The target is a cell wall-active antibiotics response LiaF-like C-terminal domain-containing protein from Alteromonadales.

Target sequence: MSVKIEDRPIEHVREQVIDQLIYNYSHGVISVEAFERRLDEAMDANSNEVLMNLVEDLTLNTDQQYKAQKHTQFSPNYSAQQNSDDDFTLRSILGSNERSGQWVVPKNIYLSNYMGSVVLDFTDAIFAHQNVTIHVNCIFGSDEIYVPDHVNVVSKMFCTLSSFENKSVSLNKRQGPTIYIEGKAILGSVEVKVKRTIKEKFMSFANELKTQLGAGSSNR

Starting minibinder sequence: DNLFEELGFGEEEISEEQRRRHLRRFRRLIRRLKRRVGDDDDEEFDFSEDELEELYNAIRAANHGQSNPTPEQQYLAARFLRLILKALQ

In silico complex, binder last:
């Protein structure tokens, strides 16, 4: 017995739509890029009509197949992104600058901060490269770098009368992208912090399911 | 921690007593940097108390998303940056 879609609580419909997106991605019906995009739209949707439109072109499956596969899983990946050789430069002179949201991370990021504040947030970023280098030049300023839980951070900073602190716990040997932080801090503060999103949790679960369907249980 | 944090630039709210303490520390830092420069007949590195307070306010504003520096504040910042670079090169 089902209630009309327009009368259902939006959070229940959102959950059902997200389940359909996960199922279709894990079975290879949609690309990782399409899955990521529709997942973002589902999380931001404010009406049941918008939610249902996200999956109207997808085949409804039997509950048996989906339920059977929910108990198996594999790790996330970002391998669908194109390589980008464009460098990104963020400069702050007695000012505040921020780079956040869904952005494609280039191979090299040049971060210059003179007596200001810079925030570089990778939490929702799209990694096009396995190895990313951040070149820091901080003089009498504050830099904050937020990373998702699955990103490895390696640092080689030269500090004079300043501090560099990596509060990331990504010292584990993981298969995710690696961010190298190199450069100088003079009379300044540079911090790396971990920030995890609900999107990352859904992506991780979906990728675990896809791996199980394609190769069975292998790595965790 | 570090001097940037000890001077209160990272704190959103500070009391008037904390502010006076931070300004004293900031003046001491500038005096230290001038000593490292050595022969310092250059008036560029002589900041008045009013200039120190104006520079301090500009840096705090920049670190709390409120950066709209006046041309005078920009000039003070440039003088301070040159002092830092000369003292620590």
């Amino acid at each position: 017995m089902s209630v009309k879609i327009e009368d259902r609580p939006i959070e229940h419909v959102r959950e059902q739509v997200i389940d359909q997106l996960i199922y279709n991605y894990s079975h290879g019906v949609i690309s990782v890029e399409a899955f990521e995009r529709r997942l973002d739209e589902a999380m931001d949707a404010n009406s049941n009509e918008v939610l249902m439109n996200l999956v109207e072109d997808l085949t409804l499956n039997t509950d048996q197949q989906y339920k059977a596969q929910k108990h198996t899983q594999f790790s996330p990946n970002y391998s669908a992104q194109q390589n980008s050789d464009d460098d990104f430069t963020l400069r702050s002179i007695l000012g505040s600058n921020e780079r956040s949201g869904q952005w494609v991370v280039p191979k090299n990021i040049y971060l210059s901060n003179y007596m200001g504040s810079v925030v570089l947030d990778f939490t929702d970023a799209i990694f096009a490269h396995q190895n990313v280098t951040i070149h820091v030049n901080c003089i009498f300023g504050s830099d904050e770098i937020y990373v998702p839980d699955h990103v490895n951070v390696v640092s080689k900073m030269f500090c004079t009368l300043s501090s560099f602190e990596n509060k990331s716990v990504s010292l584990n040997k993981r298969q995710g992208p690696t961010i190298y932080i190199e450069g100088k801090a003079i009379l300044g503060s540079v911090e790396v912090k971990v920030k995890r999103t609900i999107k990352e949790k859904f992506m991780s679960f979906a990728n675990e399911l896809k791996t199980q369907l394609g190769a069975g249980s292998s790595n965790r | 921690d570090n001097l940037f944090e000890e001077l209160g630039f990272g704190e959103e709210e500070i009391s008037e007593e904390q502010r006076r303490r931070h300004l004293r520390r900031f003046r001491r830092l500038i005096r230290r940097l001038k000593r490292r420069v050595g022969d310092d007949d250059d008036e560029e590195f002589d900041f008045s108390e009013d200039e120190l307070e104006e520079l301090y306010n500009a840096i705090r504003a920049a670190n709390h998303g409120q950066s709209n520096p006046t041309p005078e504040q920009q000039y003070l910042a440039a003088r301070f940056l040159r002092l830092i670079l000369k003292a620590l090169q």

All structures and binding effects here are computed predictions, not experimental measurements.

Round 1. Binder loop residue N2 hydrogen-bonds to target S163, S189 and the G188 backbone, while binder N63, in helix 2, rests against target G116 and S117. What do N2D and N63V do?

Prediction: The variant ranks lower than the starting design, which remains the baseline. It has no reliable modelled placement, so its contacts are unknown. Both mutations remove an amide that can donate hydrogen bonds, but their effects cannot be separated.

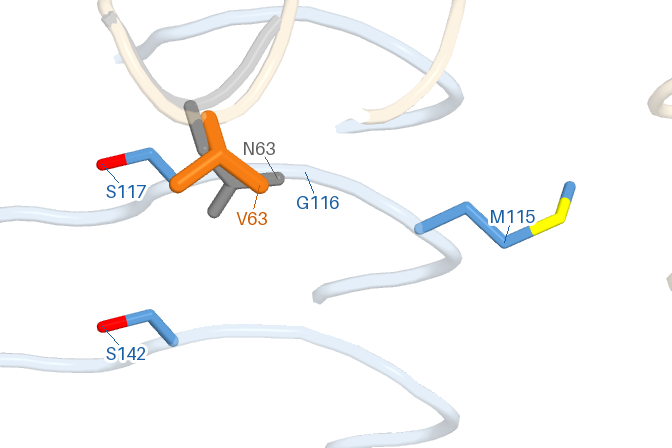
N63V with target M115, G116, S117 and S142; close-ups show the old side chain in gray, the new in orange and target residues in blue. The close-ups each come from a single predicted structure, whose polar contacts are dashed; the text goes by what most predictions agree on, which may be fewer bonds.

Round 2. Binder L81, in helix 3, touches target I139. What if L81N is paired with N2F, at the binder position bonded to the target serines?

Prediction: The pair is expected to hurt, and the binding geometry is uncertain. Asparagine is probably a poor partner for the hydrophobic target I139, and phenylalanine cannot keep the old side-chain hydrogen bonds.

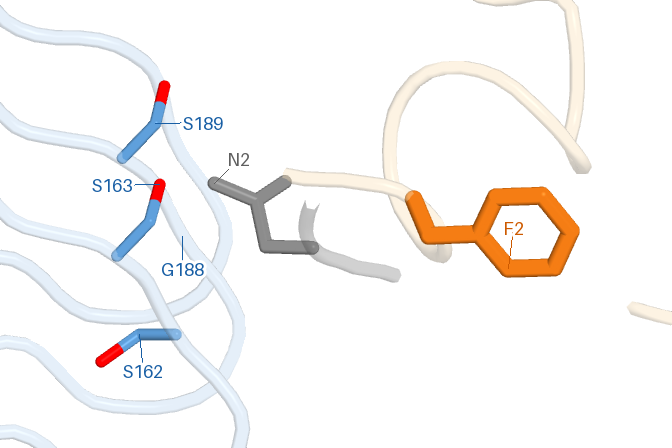
N2F with target S162, S163, G188 and S189.

Round 3. Binder F9, in the opening loop, and F80, in helix 3, both meet target F140, and the latter also meets target M115. How do F9I and F80W fare?

Prediction: This design scores below the baseline and cannot be placed with confidence. Both sites stay hydrophobic, so shape may be the problem: isoleucine branches near the backbone, and tryptophan needs more room.

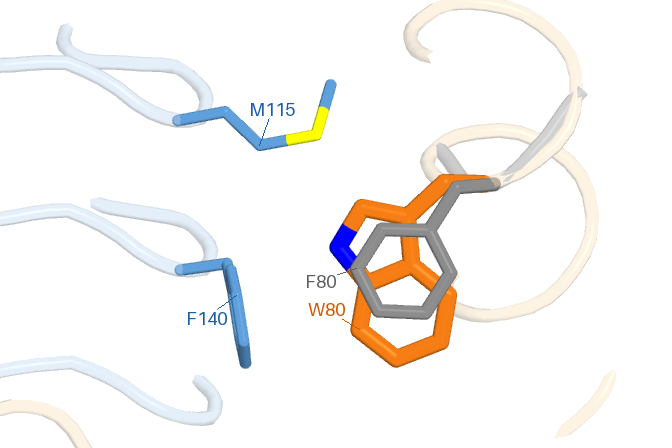
F80W with target M115 and F140.

Round 4. In the binder's loop after helix 2, the G65 backbone hydrogen-bonds to target S96, and binder S67 bonds to the target L94 backbone and touches target G95. What follows from G65E and S67V, with N2D again beside target S163?

Prediction: The predicted effect is negative, with no dependable contacts to inspect. Replacing glycine may restrict the loop, and valine lacks serine's hydroxyl, though N2D could also contribute.

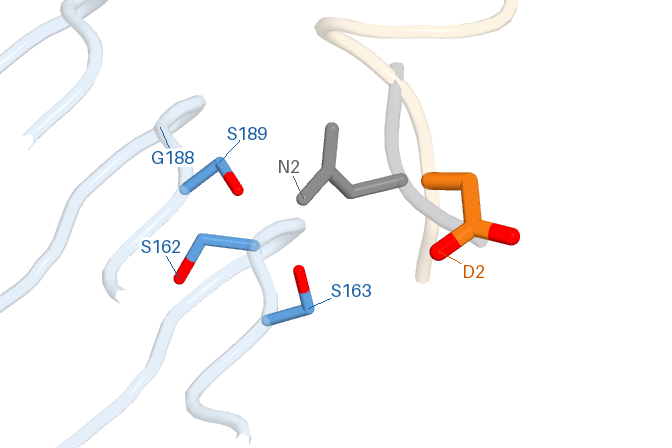
N2D with target S162, S163, G188 and S189.

Round 5. Binder loop residue F4 lies across target F140, G141 and S142. What happens when F4N joins N2R and F9M, which alter partners of target S163 and F140, respectively?

Prediction: The result is expected to be a weaker binder, and its position is unresolved. Removing two aromatic rings plausibly leaves target F140 less well covered, although no mutation is tested alone.

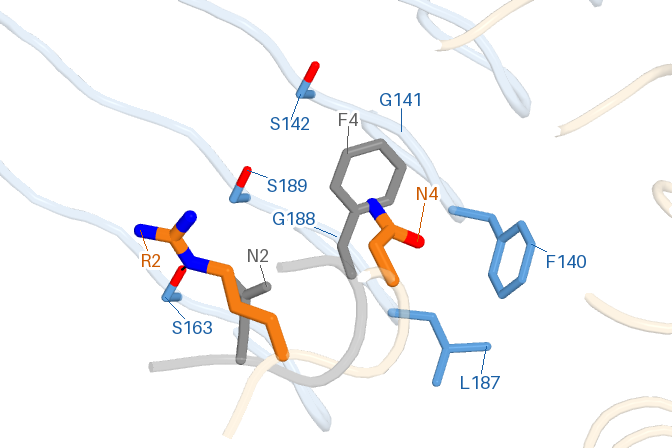
F4N and N2R with target F140, G141, S142, S163 and S189.

Round 6. Binder A58, in helix 2, touches target L94, binder S67 bonds to that residue's backbone, and binder F80 contacts target M115 and F140. Where do A58P, S67F and F80Q leave the design?

Prediction: It ranks lower, without a trustworthy model of the complex. Proline may disturb the helix, phenylalanine may crowd the loop, and glutamine brings a polar group to a hydrophobic patch.

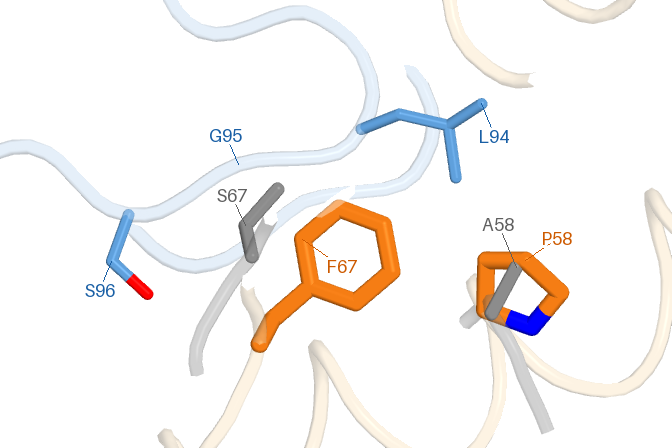
S67F and A58P with target L94, G95 and S96.

Round 7. Binder A77, in helix 3, sits against target L94 and M115. What comes of A77W, together with L81V beside target I139 and N2Q beside the target serines?

Prediction: These mutations are expected to hurt, and no clear binding arrangement emerges. Tryptophan may not fit where alanine does, or the shorter valine may fail to reach its partner.

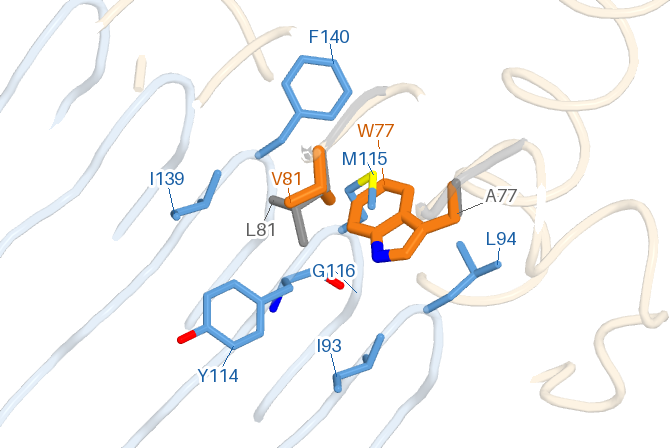
A77W and L81V with target L94, Y114, M115 and I139.

Round 8. Among the binder's loop residues, L3 grazes target L187, F9 contacts target F140, and P69 leans on target L94. What is the effect of L3V, F9L and P69L?

Prediction: The variant ranks about level with the baseline and is not kept. Binder V3 brushes target F140, L161 and L187, and binder L9 still meets target F140, suggesting that leucine can stand in for the ring. Binder L69 has no lasting contact, and binder A58 and A62 lose contacts along target L94 to S96. Gains and losses may cancel.

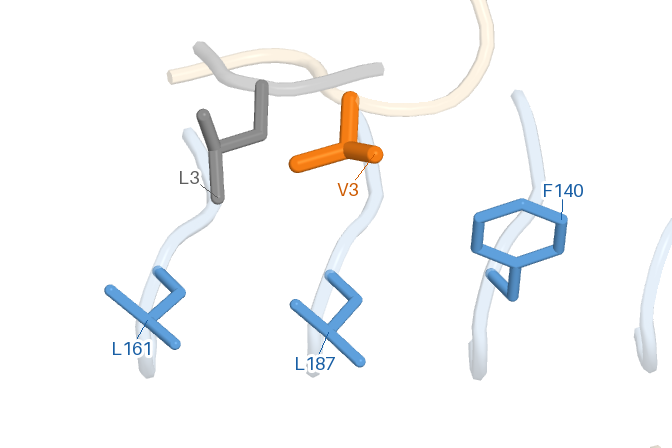
L3V with target F140, L161 and L187.

Round 9. Binder L29, in helix 1, and F80 both press against target F140. How does the design respond to L29Q and F80N?

Prediction: It scores below the baseline, and its contacts cannot be assigned. The likely cost is burying polar amides against an aromatic ring that offers them no good hydrogen-bond partner.

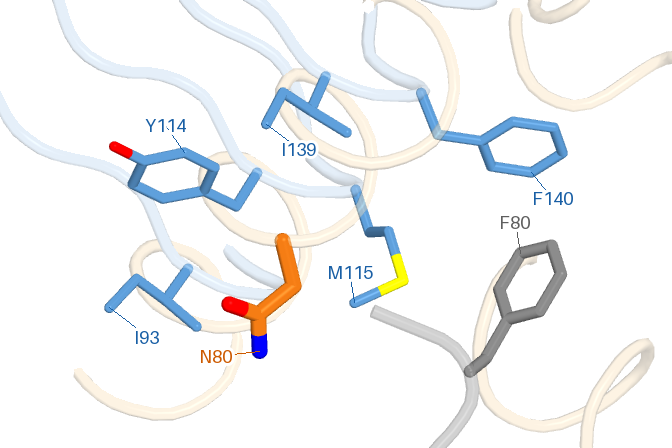
F80N with target M115, I139 and F140.

Round 10. Binder N63 adjoins target G116 and S117, and binder L81 adjoins target I139. What about N63A and L81R?

Prediction: The predicted effect is negative, and the docking is uncertain. A charge beside target I139 is probably unfavorable. Asparagine, valine and arginine at binder position 81 all appear in lower-ranked designs, hinting at a preference for leucine, but each comes with other mutations.

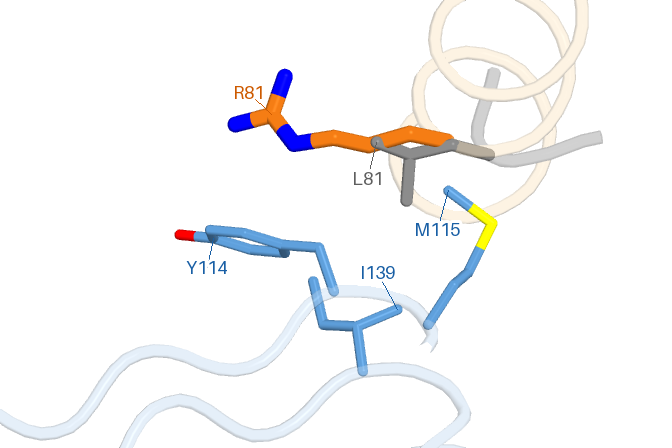
L81R with target Y114, M115 and I139.

Round 11. Neither binder D1, at the start of the chain, nor H22, in helix 1, makes steady contact with the target. What do D1M and H22Y bring?

Prediction: This design is expected to be a much stronger binder and becomes the baseline. Neither new residue holds a target contact. The binder A62 backbone gains a hydrogen bond to target S117, while binder A62 and N63 stop resting against target G95 and S117, respectively. These small shifts do not explain so large a gain.

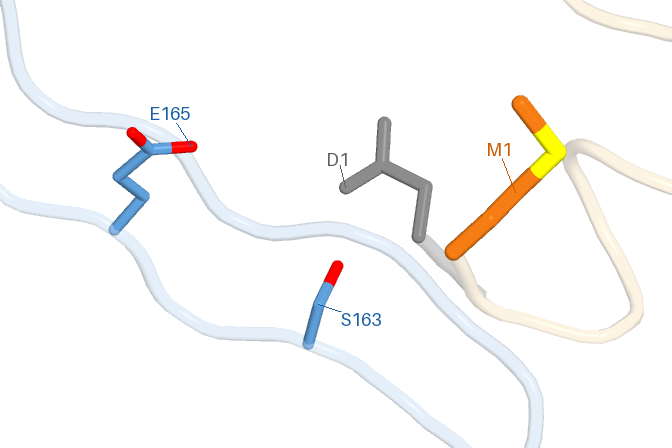
D1M with target S163 and E165.

Round 12. In this baseline, binder N2 touches target S162 and hydrogen-bonds to target S163 and the G188 backbone. Binder R36, in helix 1, has no regular target partner. How do N2M and R36L compare?

Prediction: The pair is expected to help, and both are carried forward. Binder M2 only skims target L187, and binder L36 makes no steady contact. Elsewhere, binder M1 now meets target L161, and binder E5 hydrogen-bonds to target S163 and S189. Binder A62 loses its bond to target S117, and binder N63 leaves target G116. The opening loop seems to rearrange so that glutamate takes over the serines, which may explain why the asparagine is dispensable here.

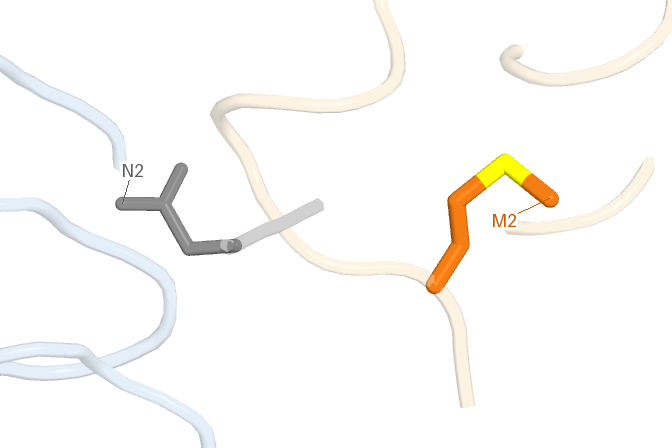
N2M, with no target residue near enough to draw.

Round 13. Binder F26, in helix 1, contacts target F140, while binder L52 in helix 2 and Q74 in helix 3 lack steady target contacts. What results from F26Y, L52A and Q74L?

Prediction: The variant ranks higher and becomes the baseline. Binder Y26 keeps a ring against target F140, binder A52 stays off the interface, and binder L74 reaches target I93. That added hydrophobic contact is a plausible contributor, though the three mutations are not tested separately.

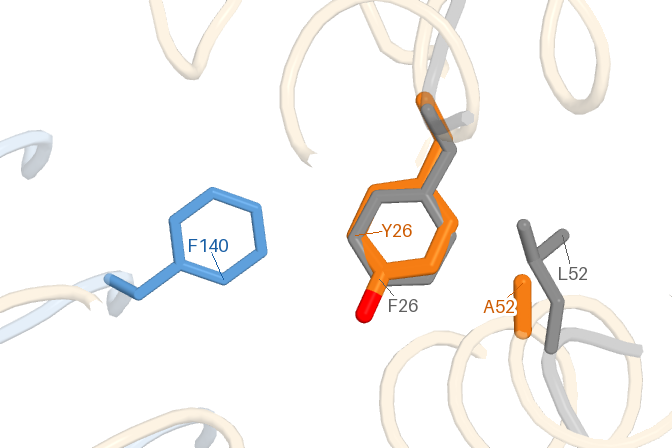
F26Y and L52A with target F140.

Round 14. Binder F4 now covers target F140, G141, S142 and G188. Binder A62, in helix 2, touches target L94 and bonds through its backbone to target S96. What do F4Q and A62W change?

Prediction: The design scores far below the baseline and has no credible placement. The target's glycines leave a flat surface that probably suits a ring better than an amide, consistent with the F4N round. Tryptophan could also block the close approach that alanine allows.

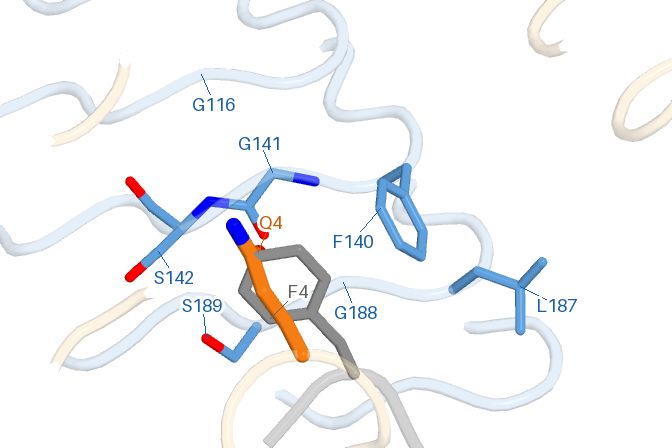
F4Q with target F140, G141, S142 and G188.

Round 15. Binder L3 now rests on target L161, and binder P69 still meets target L94. How do L3V and P69D turn out?

Prediction: The variant is expected to be a much weaker binder, with its contacts unresolved. L3V and P69L are tolerated alongside F9L in round 8, so suspicion falls on aspartate's charge beside target L94. However, binder L3 has a firmer contact in this baseline, so shortening it may now matter too.

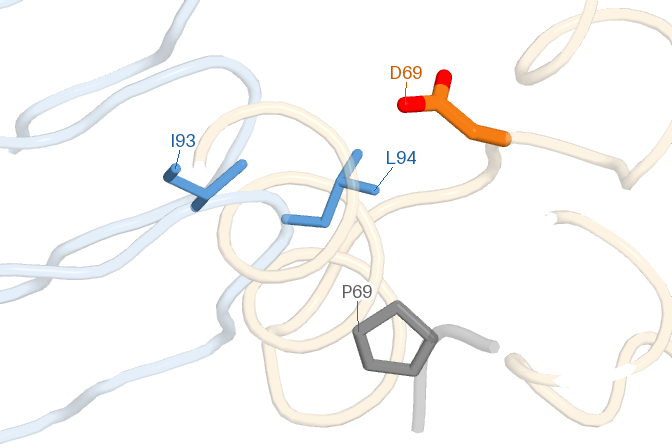
P69D with target I93 and L94.

The best design comes from round 13 and carries D1M, N2M, H22Y, F26Y, R36L, L52A and Q74L. It ranks far higher than the start, and its interface is predicted with confidence.

Final sequence: MMLFEELGFGEEEISEEQRRRYLRRYRRLIRRLKRLVGDDDDEEFDFSEDEAEELYNAIRAANHGQSNPTPEQLYLAARFLRLILKALQ

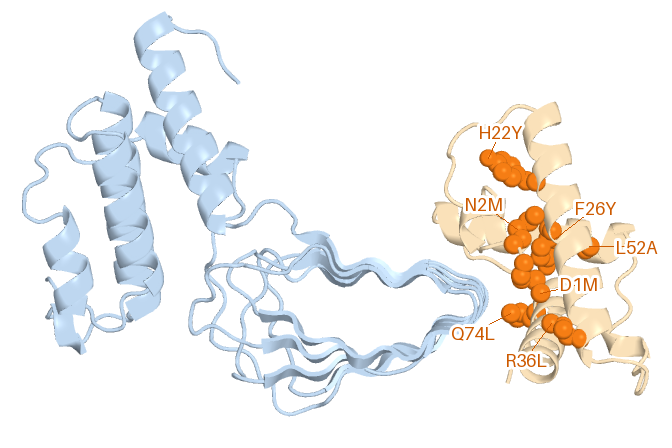
The final complex, with the target pale blue, the binder pale orange and side chains that differ from the start as orange spheres.

The predictions favor a broad hydrophobic surface centered on target F140, surrounded by binder F4, L7, F9, Y26, L29, I59, F80 and I84. Phenylalanine appears preferable at binder positions 4 and 80, while position 9 seems to accept leucine and 26 either phenylalanine or tyrosine. Aliphatic side chains extend the surface: binder L81 and L85 at target I139, binder L74 at target I93, and binder M1, L3, L33 and L88 around target L161 and L187.

Near target L94, the models favor compact residues, namely binder A58, A62, P69 and A77. They also favor hydrogen-bond partners for the target's serines, with binder E5 serving target S163 and S189 and the binder A62 backbone serving target S96. They disfavor polar or charged groups on the hydrophobic patches, tryptophan in close-fitting sites and proline within helix 2. Because every round combines mutations, these preferences at single positions remain inferences.